# A Two-Chain Antibody Interface on a Bacterial Regulatory Protein: A Case Study in Side-Chain Choice

The target was a two-component system regulatory protein from *Pseudoalteromonas tunicata*, possibly a single domain of it. Two-component systems let bacteria sense and respond to their surroundings.

Target sequence: MIKINEVRYIAAIGNYSRIYFSTHSPMNYSSLQKIEQRFDATQFFRINRQQLVNLHYVTAIESWITGGFKITLTCGTELEVSRRQTNHFKQLLNL

The binder was an antibody Fv, with a heavy chain (HC) and a light chain (LC). Residues were numbered sequentially along each chain, not by an antibody scheme.

Starting design, HC then LC: VH: QVQLVQSGAEVKKPGSSVKVSCKASGGKTKKYYTSWVRQAPGQGLEWMGGIKKILGTTNYAQKFQGRVTITADESSAYMELSSLRSEDTAVYYCATRLIITSPGDHDYWGQGTLVTVSS VL: DIQMTQSPSTLSASVGDRVTITCRASQNLQKALAWYQQKPGKAPNLLIYKKSSLQTGVPSRFSGSGSGTEFTLTISSLQPDDLATYYCQQNIPGITFGQGTKVEVK

Predicted structure:
């Protein structure tokens, strides 16, 4: 059983996923795509092919001159929004 | 520079509600993470909840879940606390941080709003 | 909720002293720790964010350090202007503050 409110982000590892909590990061034998379908789309956003982020944990967003985004989570983890996802992320930000 | 101006002091009876406003002068609130923090007389700081309007997320402290509602418009954030008790007597602060610029280095606080709950 | 415990509750020190305030968390915060200063009658001001990053305009005598569950705010040479109460804050959702440390200058 996964406590969704404690999930910071999820990363693909091959065909499996690693779910990042504050203190541990267990493997999950589901693909990132399957996990994305199960999680609340209003709370989790796919930022690139490899990563799904819990928006509740986002503390900072930097835009780059090239138009991309870097996001920072509460623990200090920094993640990048892919070029492919940039327009969806801009729509999320109403930019 | 952003300045936060809060609504004035209020005196309330137990069981009623209060709504405190926090207006950002010199900027729009859309780009801010706005938190509400209270401080009872002689006590420490207590986080109540916060809103990241641009991300569509709102979080509440478990202690206040069900009694607090935090909202925001383009220039202001609001905190409404219902079912007031004498223990809710405190100074209520809004605090904001820019979320869409360089990471993590801007933190602004309102002047505080005293809410007194007495029969 | 993450419990935050500060020590000491109060301290008194002379100008020029090195002052150390400790904050313990009930779980690993990584870098999600901030320090605030609150002078009497004023709103709090951010001193340190992300564990050790100094906020713009804060004097360099303030520093933050720590790892995991234990964090320290240090004032290398206490000044009269440092009379305040200091709070640590964990920045993980469900934010909590430590109970505060009142610093008195002799």
């Amino acid at each position: 059983m996964i406590k969704i409110n404690e999930v910071r982000y999820i990363a693909a590892i091959g065909n499996y996923s690693r779910i990042y909590f504050s203190t541990h990061s267990p493997m999950n034998y589901s693909s990132l795509q399957k996990i994305e379908q199960r999680f609340d789309a209003t709370q989790f956003f796919r930022i690139n092919r490899q990563q799904l982020v819990n928006l509740h944990y986002v503390t900072a967003i930097e835009s780059w001159i090239t138009g991309g985004f870097k996001i920072t989570l509460t623990c200090g983890t920094e993640l990048e929004v892919s070029r492919r996802q940039t327009n969806h992320f801009k729509q999320l930000l109403n930019l | 520079q952003v300045q936060l101006v809060q609504s004035g002091a209020e005196v309330k009876k137990p069981g009623s509600s209060v709504k405190v406003s926090c207006k950002a002068s010199g900027g729009k609130t859309k780009k801010y993470y706005t938190s509400w923090v209270r401080q009872a007389p002689g006590q420490g700081l207590e986080w109540m909840g916060g809103i990241k309007k641009i991300l569509g997320t709102t979080n509440y402290a478990q202690k206040f879940q069900g009694r607090v509602t935090i909202t925001a418009d383009e220039s202001s954030a609001y905190m409404e606390l219902s079912s007031l008790r004498s223990e809710d007597t405190a100074v209520y602060y809004c605090a904001t941080r820019l979320i869409i610029t360089s990471p993590g280095d801007h933190d602004y606080w309102g002047q505080g709003t005293l809410v007194t709950v007495s029969s | 909720d993450i419990q935050m415990t500060q020590s000491p509750s109060t301290l008194s020190a002379s100008v020029g002293d090195r002052v150390t305030i400790t904050c313990r968390a009930s779980q690993n915060l990584q870098k999600a720790l901030a320090w605030y200063q609150q002078k009497p009658g004023k709103a709090p001001n951010l001193l340190i964010y992300k564990k050790s990053s100094l906020q713009t305009g804060v004097p360099s005598r303030f520093s933050g350090s720590g790892s995991g569950t234990e964090f320290t705010l240090t004032i290398s040479s206490l000044q009269p202007d440092d009379l305040a109460t200091y709070y640590c804050q964990q920045n993980i959702p469900g934010i909590t503050f430590g109970q505060g440390t009142k610093v008195e200058v002799k």

Structures and outcomes alike were computed, not measured; every verdict on binding rested on a predicted score for the interface.

In the starting model, the heavy chain covered most of the site. In CDR-H1, the side chain of HC Lys30 hydrogen-bonded to the backbone of target Leu93 and Asn94. In CDR-H2, HC Lys52 reached the backbone of target His56, while HC Ile54, Leu55 and Thr57 lay against target Leu93, Val58, and the Leu55–His56 pair. CDR-H3 ran beside a target strand: HC Ile99 touched target Thr59 and paired backbone to backbone with target Ile61, HC Ile100 covered Ile61, and HC Pro103 met Ala60. The light chain held the edge, with LC Gln30 on target Cys75 and LC Pro93 on target Tyr57.

Each trial changed the best design so far, which was replaced only when a variant was predicted to bind better.

## 1. HC I54M and HC S102N

I54M in CDR-H2 and S102N in CDR-H3 of the binder: together, predicted to weaken binding to the target. The starting design was kept.

HC Ile54 had rested on target Leu93, while HC Ser102 had made only slight contact with target Glu62. Neither replacement could be placed reliably in the model. Methionine is also hydrophobic, but its long, flexible chain may have suited Leu93 less well than a compact, branched one. The trial did not separate the two changes.

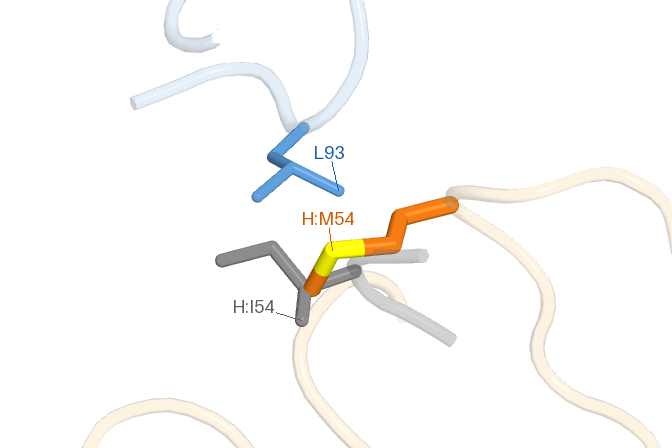
HC I54M beside target Leu93, with the old side chain in gray, the new one in orange and the target residue in blue. Each close-up shows one of several predicted models, with close polar atoms joined by dashes; some don't hold up in repeat predictions, and the text doesn't count them.

## 2. HC I100F

Upon I100F in CDR-H3, the complex with the target was predicted to form less readily. The starting design remained the best so far.

HC Ile100 had packed against target Ile61, a hydrophobic residue on the strand. Phenylalanine kept the hydrophobic character but added a bulky aromatic ring, and the model gave it no dependable position. The likeliest reading is one of size: the ring may not have fitted the space available in the starting design.

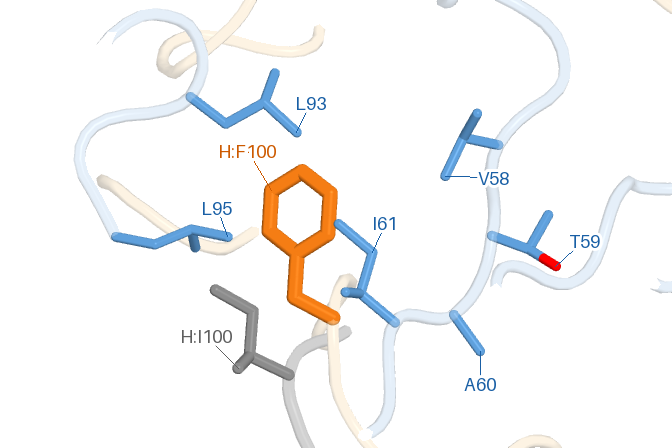
HC I100F, with target residues Val58, Thr59, Ala60, Ile61, Leu93 and Leu95 drawn.

## 3. HC K52I

K52I in CDR-H2 was computed against the best design so far, and the predicted outcome was negative for binding. The change was not carried forward.

The side chain of HC Lys52 had hydrogen-bonded to the backbone of target His56. Isoleucine has no polar group with which to make such a bond, and its placement in the model was uncertain. Loss of that hydrogen bond probably accounts for at least part of the decline.

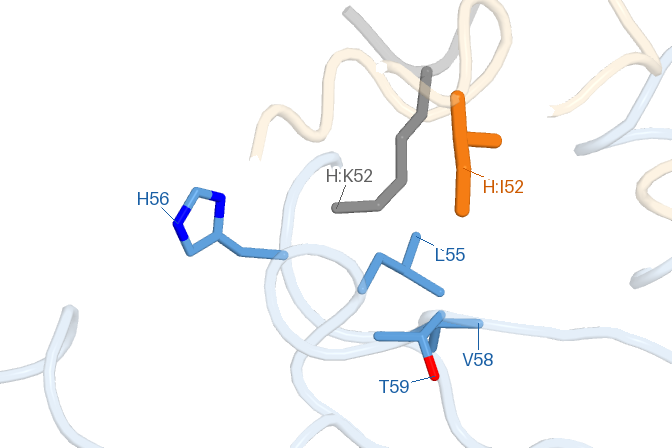
HC K52I, with target residues Leu55, His56, Val58 and Thr59 drawn.

## 4. HC T58A

T58A in CDR-H2 of the binder: predicted to weaken binding to the target. The starting design again stood.

HC Thr58 had made no lasting contact with the target, so the change removed a hydroxyl and a methyl group from a residue beside the interface rather than in it. Alanine's position was not predicted with confidence either. The contacts do not explain this result.

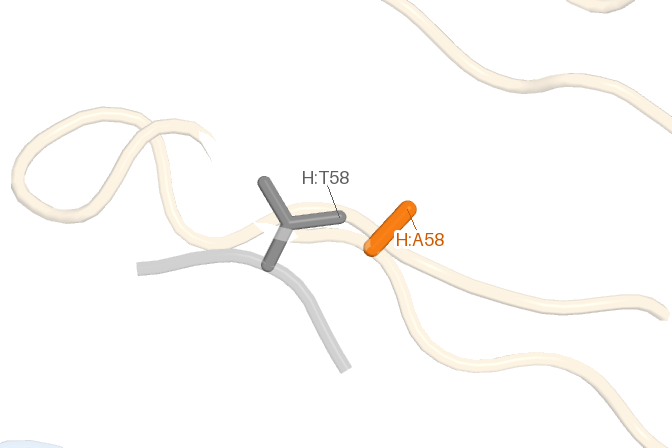
HC T58A, with no target residue close enough to be drawn.

## 5. HC I99F

Upon I99F in CDR-H3, the complex was predicted to form less readily. The best design so far was still the starting one.

HC Ile99 had packed on target Thr59, and its backbone had hydrogen-bonded with that of target Ile61. Phenylalanine could in principle keep the backbone bond, but the model showed no trustworthy arrangement for it. Its larger ring may have been too bulky for a residue lying so close to the strand.

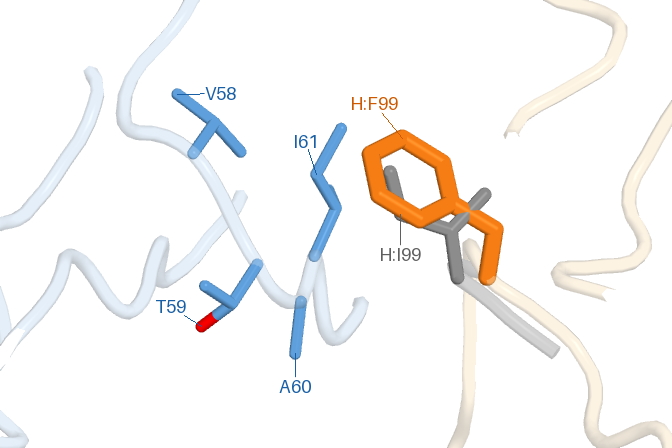
HC I99F, with target residues Val58, Thr59, Ala60 and Ile61 drawn.

## 6. LC N28L and LC K31W

N28L and K31W, both in CDR-L1, were computed together against the best design so far; the predicted outcome was negative for binding. Neither was kept.

LC Asn28 had lightly touched target Ser22 and Thr23, and LC Lys31 had done the same at target Thr74 and Cys75. Both replacements were larger and hydrophobic, and neither settled into a clear position. Such side chains may have gained little beside these mostly polar loops. The pair was tested only together, so the blame cannot be divided.

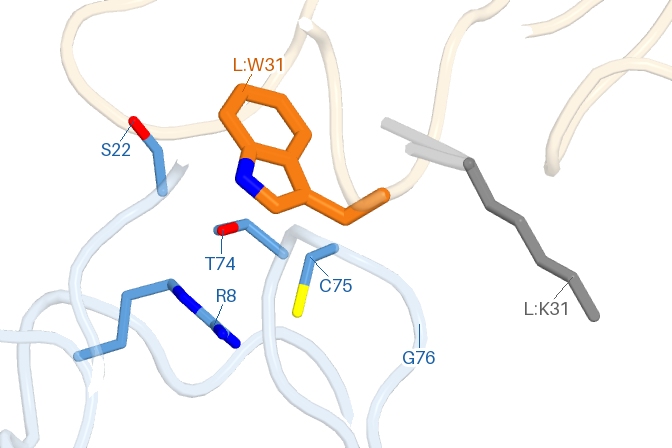
LC K31W laid onto the earlier design's pose, with target residues Arg8, Ser22, Thr74, Cys75 and Gly76 drawn.

## 7. HC Y33I

Y33I in CDR-H1 of the binder: predicted to strengthen binding to the target. This variant became the best design so far.

HC Tyr33 had made no steady contact with the target. HC Ile33 packed on target Thr59, perhaps because a smaller, aliphatic side chain could settle against the threonine's methyl group. Other contacts appeared around it: the side chains of HC Lys52 and HC Arg97 hydrogen-bonded to the backbone of target Val58 and Thr59 respectively, and HC Ile99 now packed on target Ile61.

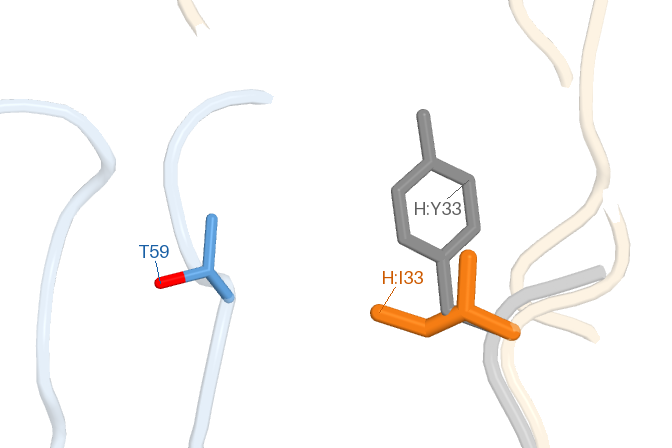
HC Y33I beside target Thr59.

## 8. LC I92L

Upon I92L in CDR-L3, the complex was predicted to form about as readily as before. The design carrying HC Ile33 was retained.

LC Ile92 had packed on target Cys75, and LC Leu92 did the same. The two side chains are alike in size and hydrophobicity, which probably explains the even result. Nearby, LC Pro93 lost its contact with target Thr74, without a clear predicted cost.

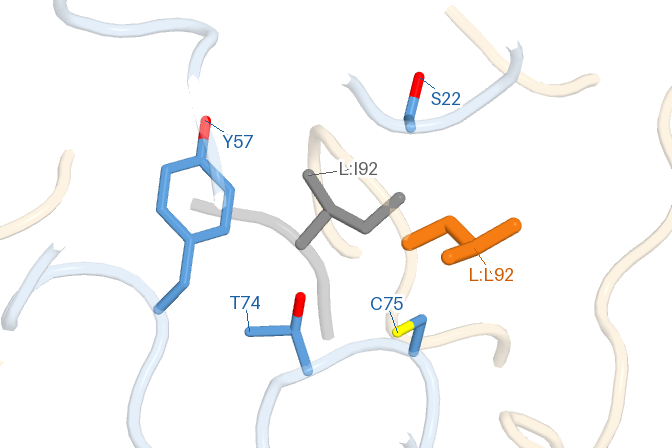
LC I92L, with target residues Ser22, Tyr57, Thr74 and Cys75 drawn.

## 9. HC I33H

I33H in CDR-H1 was computed against the best design so far, and the predicted outcome was strongly negative for binding. HC Ile33 stayed.

Isoleucine had packed on target Thr59. Histidine is polar and can carry a positive charge, and the model found no reliable place for it. The large predicted loss suggests that a hydrophobic side chain was preferred here over a polar ring.

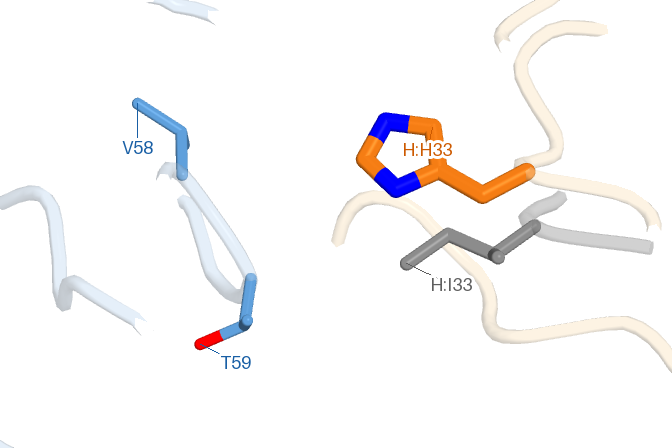
HC I33H, with target residues Val58 and Thr59 drawn.

## 10. HC P103F

P103F in CDR-H3 of the binder: predicted to leave binding to the target essentially as it was. The best design so far did not change.

In this design HC Pro103 packed on target Glu62, whereas HC Phe103 only skimmed it. A hydrophobic aromatic ring has little to gain from an acidic side chain, which may be why the added bulk brought no predicted benefit. The weaker contact brought no clear penalty either.

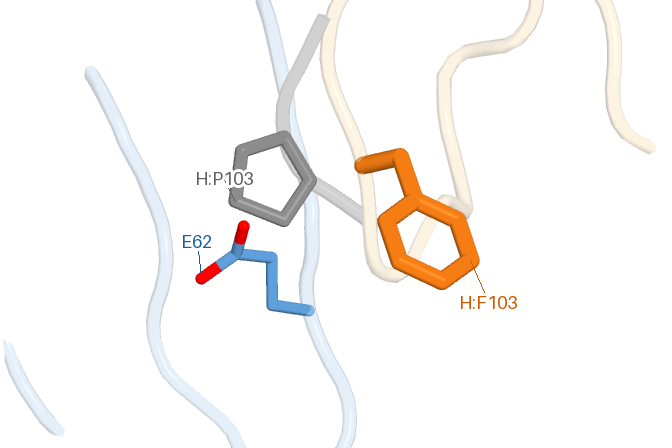
HC P103F beside target Glu62.

## 11. HC I99V and LC I92E

Upon I99V in CDR-H3 and I92E in CDR-L3, made together, the complex was predicted to form far less readily. Both changes were dropped.

HC Ile99 had packed along target Thr59, Ala60 and Ile61 and shared a backbone-to-backbone hydrogen bond with Ile61. LC Ile92 had packed on target Cys75. Neither new side chain was positioned with confidence. Placing a negative charge where a hydrophobic residue had packed is a plausible source of trouble, but the shorter valine may have contributed too, and the trial cannot tell them apart.

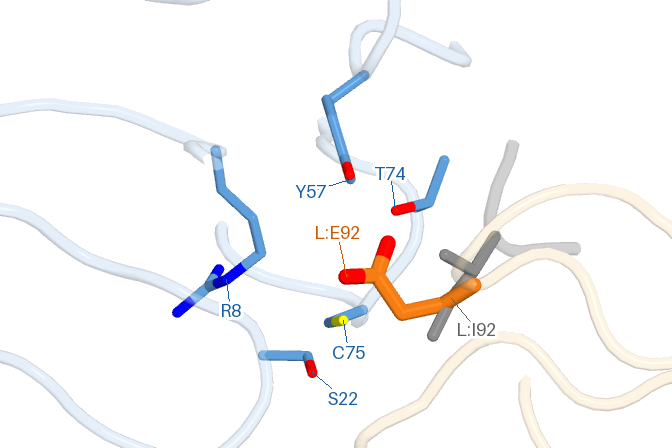
LC I92E laid onto the earlier design's pose, with target residues Arg8, Ser22, Tyr57, Thr74 and Cys75 drawn.

## 12. HC I33Y and HC I99V

I33Y in CDR-H1 and I99V in CDR-H3 were computed together against the best design so far; the predicted outcome was strongly negative for binding. The design with isoleucine at both positions was kept.

I33Y restored the starting residue, giving up the packing of HC Ile33 on target Thr59. I99V shortened the side chain that lay along target Thr59, Ala60 and Ile61. The model was unsure of both new side chains. Less hydrophobic contact with the strand is a reasonable explanation, though the share owed to each change remains unknown.

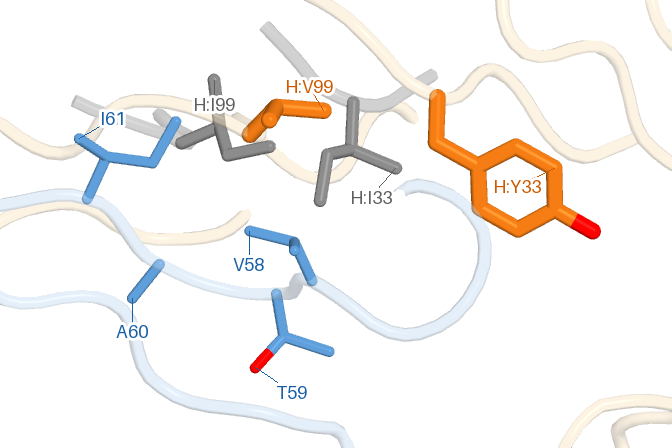
HC I33Y and HC I99V, with target residues Val58, Thr59, Ala60 and Ile61 drawn.

## 13. HC T57L

T57L in CDR-H2 of the binder: predicted to strengthen binding to the target. It joined HC Ile33 in the new best design so far.

Threonine had packed on target Leu55 and His56, and leucine packed on the same two residues. Its larger hydrophobic side chain probably made better use of that surface, Leu55 especially. LC Asn28 also came to rest on target Thr23. Against this, HC Asn59 lost a hydrogen bond to target His56, and LC Pro93 lost its contact with target Thr74.

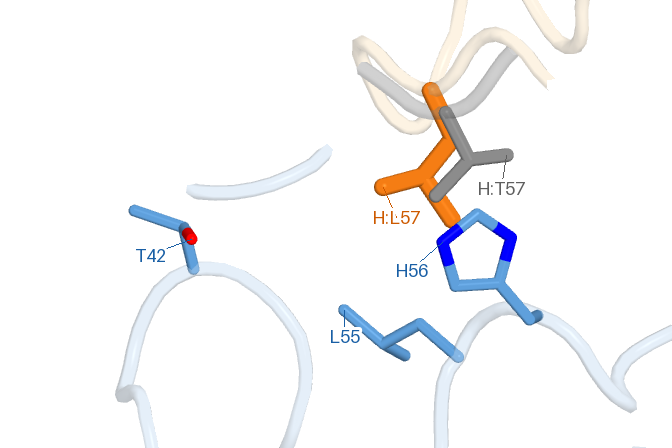
HC T57L, with target residues Thr42, Leu55 and His56 drawn.

## 14. LC N28Q and LC P93V

Upon N28Q in CDR-L1 and P93V in CDR-L3, the complex was predicted to form about as readily as before. The best design so far kept its asparagine and proline.

LC Gln28 packed on target Thr23 just as LC Asn28 had, in keeping with their shared amide group. LC Pro93 had packed on target His56 and Tyr57, while LC Val93 made only a faint contact with Tyr57. Elsewhere, HC Arg97 gained a hydrogen bond to target Thr59. Whether these shifts offset one another is unclear.

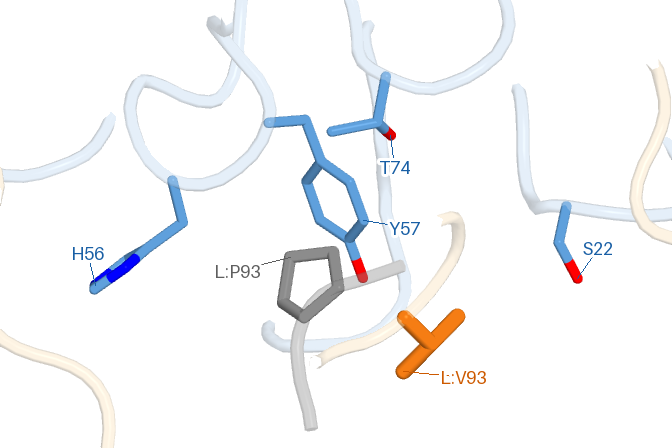
LC P93V, with target residues Ser22, His56, Tyr57 and Thr74 drawn.

## 15. HC I100F and LC N91I

I100F in CDR-H3 and N91I in CDR-L3 were computed together against the best design so far, and the predicted outcome was positive for binding. Both were carried forward.

HC Phe100 packed on target Ile61 and also on Leu93, where isoleucine had met Ile61 alone. LC Ile91 packed on target Thr74, which asparagine had scarcely reached. HC Arg97 gained a hydrogen bond to target Thr59, and LC Lys31 a backbone-to-backbone one with Cys75. In exchange, HC Ile99 no longer packed on Thr59, and HC Thr101 lost its backbone pairing with Ile61.

I100F alone had been predicted to weaken the starting design. The added hydrophobic contact may have helped here, but whether the ring depended on N91I or on the earlier changes was not tested.

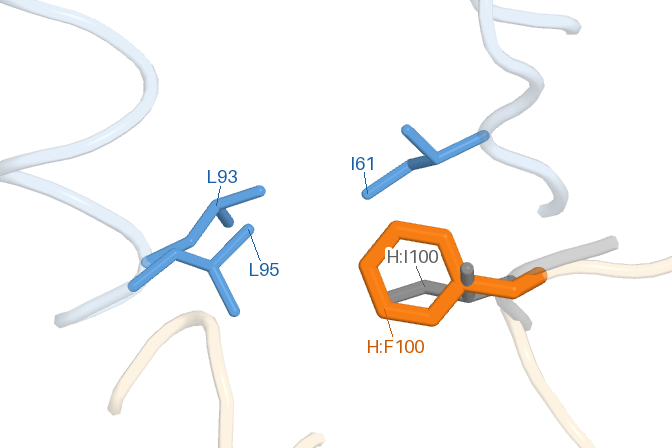
HC I100F, with target residues Ile61, Leu93 and Leu95 drawn.

## 16. HC I54V

I54V in CDR-H2 of the binder: predicted to leave binding to the target much as it was. HC Ile54 was retained.

Both isoleucine and valine packed on target Leu93. Valine is slightly smaller but equally branched and hydrophobic, so the essential contact probably survived the trim.

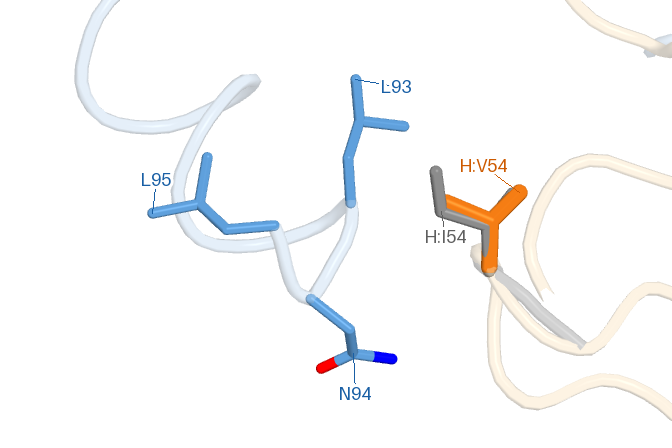
HC I54V, with target residues Leu93, Asn94 and Leu95 drawn.

## 17. HC K52I

Upon K52I in CDR-H2, now made in the improved design, the complex was predicted to form far less readily. Lysine stayed in place.

By this stage the side chain of HC Lys52 hydrogen-bonded to the backbone of target Leu55, His56 and Val58, not His56 alone as at the start. Isoleucine can make none of these bonds, and its own position was unclear. The wider set of lost bonds may explain why the predicted harm was greater than when the same change was made in the starting design.

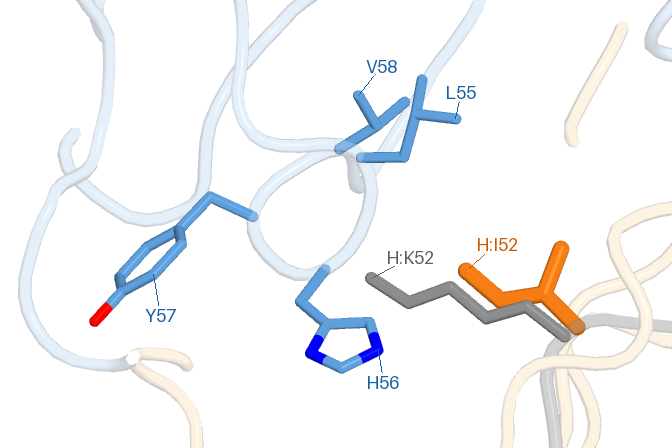
HC K52I, with target residues Leu55, His56, Tyr57 and Val58 drawn.

## 18. HC I99R

I99R in CDR-H3 was computed against the best design so far; the predicted outcome was strongly negative for binding. The change was rejected.

HC Ile99 had packed on target Ile61 and bonded to it backbone to backbone. HC Arg99 only brushed target Thr59, Ala60 and Ile61. Losses spread further: HC Lys30 no longer bonded to the backbone of target Asn94, HC Arg97 lost its bond to Thr59, and HC Phe100 left Leu93. A long, charged side chain was probably a poor match for this hydrophobic contact.

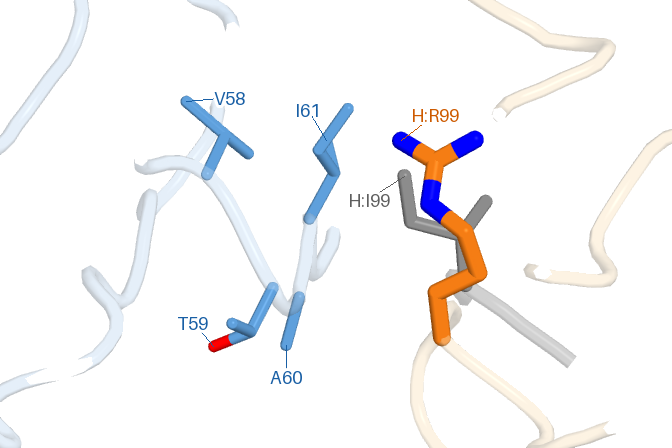
HC I99R, with target residues Val58, Thr59, Ala60 and Ile61 drawn.

## The resulting design

The overall best was the design from trial 15. It differed from the start by HC Y33I, HC T57L, HC I100F and LC N91I, and was predicted to bind far better. Its modelled interface carried moderate confidence.

Final design, HC then LC: VH: QVQLVQSGAEVKKPGSSVKVSCKASGGKTKKYITSWVRQAPGQGLEWMGGIKKILGLTNYAQKFQGRVTITADESSAYMELSSLRSEDTAVYYCATRLIFTSPGDHDYWGQGTLVTVSS VL: DIQMTQSPSTLSASVGDRVTITCRASQNLQKALAWYQQKPGKAPNLLIYKKSSLQTGVPSRFSGSGSGTEFTLTISSLQPDDLATYYCQQIIPGITFGQGTKVEVK

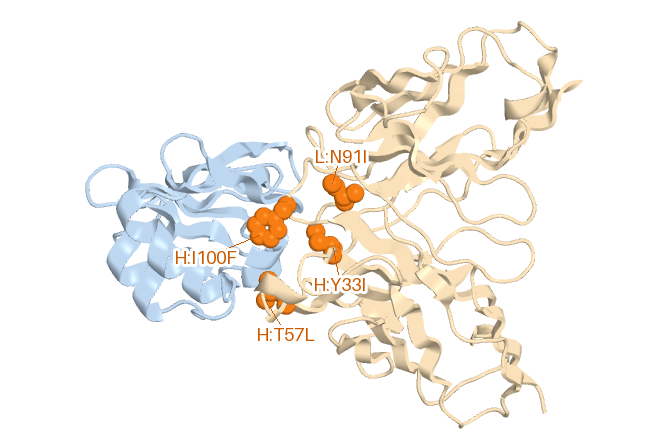
The whole final complex, with the target in pale blue, the binder in pale orange and the side chains that differ from the start as orange spheres.

## What this target wants from a binder

The predictions favored a heavy chain that laid hydrophobic side chains along target residues Thr59 to Ile61 and across to Leu93, anchored by a lysine bonded to the target's backbone.

HC position 52 gave the most consistent lesson. Lysine was favored there, and isoleucine was predicted to be worse in both designs where it was tried. HC position 33 favored isoleucine: tyrosine was poorer in the starting design, and histidine was much poorer later.

HC position 99 favored isoleucine. Phenylalanine and arginine each lowered predicted binding alone; valine appeared only in losing pairs, so its own effect is uncertain. HC position 57 favored leucine over threonine against target Leu55 and His56. At HC position 54, isoleucine and valine served about equally beside Leu93, while methionine fell short only in company with another change.

Context mattered at HC position 100. Phenylalanine was unfavorable in the starting design but part of a favorable pair later, so it is best considered together with LC Ile91 and the earlier changes.

On the light chain, a hydrophobic residue at position 92 looked suitable, with leucine matching isoleucine; glutamate there is best approached with caution, though it was never tested alone. Positions 28 and 93 tolerated glutamine and valine as a pair. Leucine at 28 with tryptophan at 31 was unfavorable.

Overall, the predictions advise against giving up the lysine at HC position 52, placing charge or extra bulk at HC position 99, or putting a polar ring at HC position 33. HC position 103 offered little to gain from an aromatic residue. HC Thr58 is a reminder that a residue without steady contact can still matter in the prediction, for reasons the contacts do not show.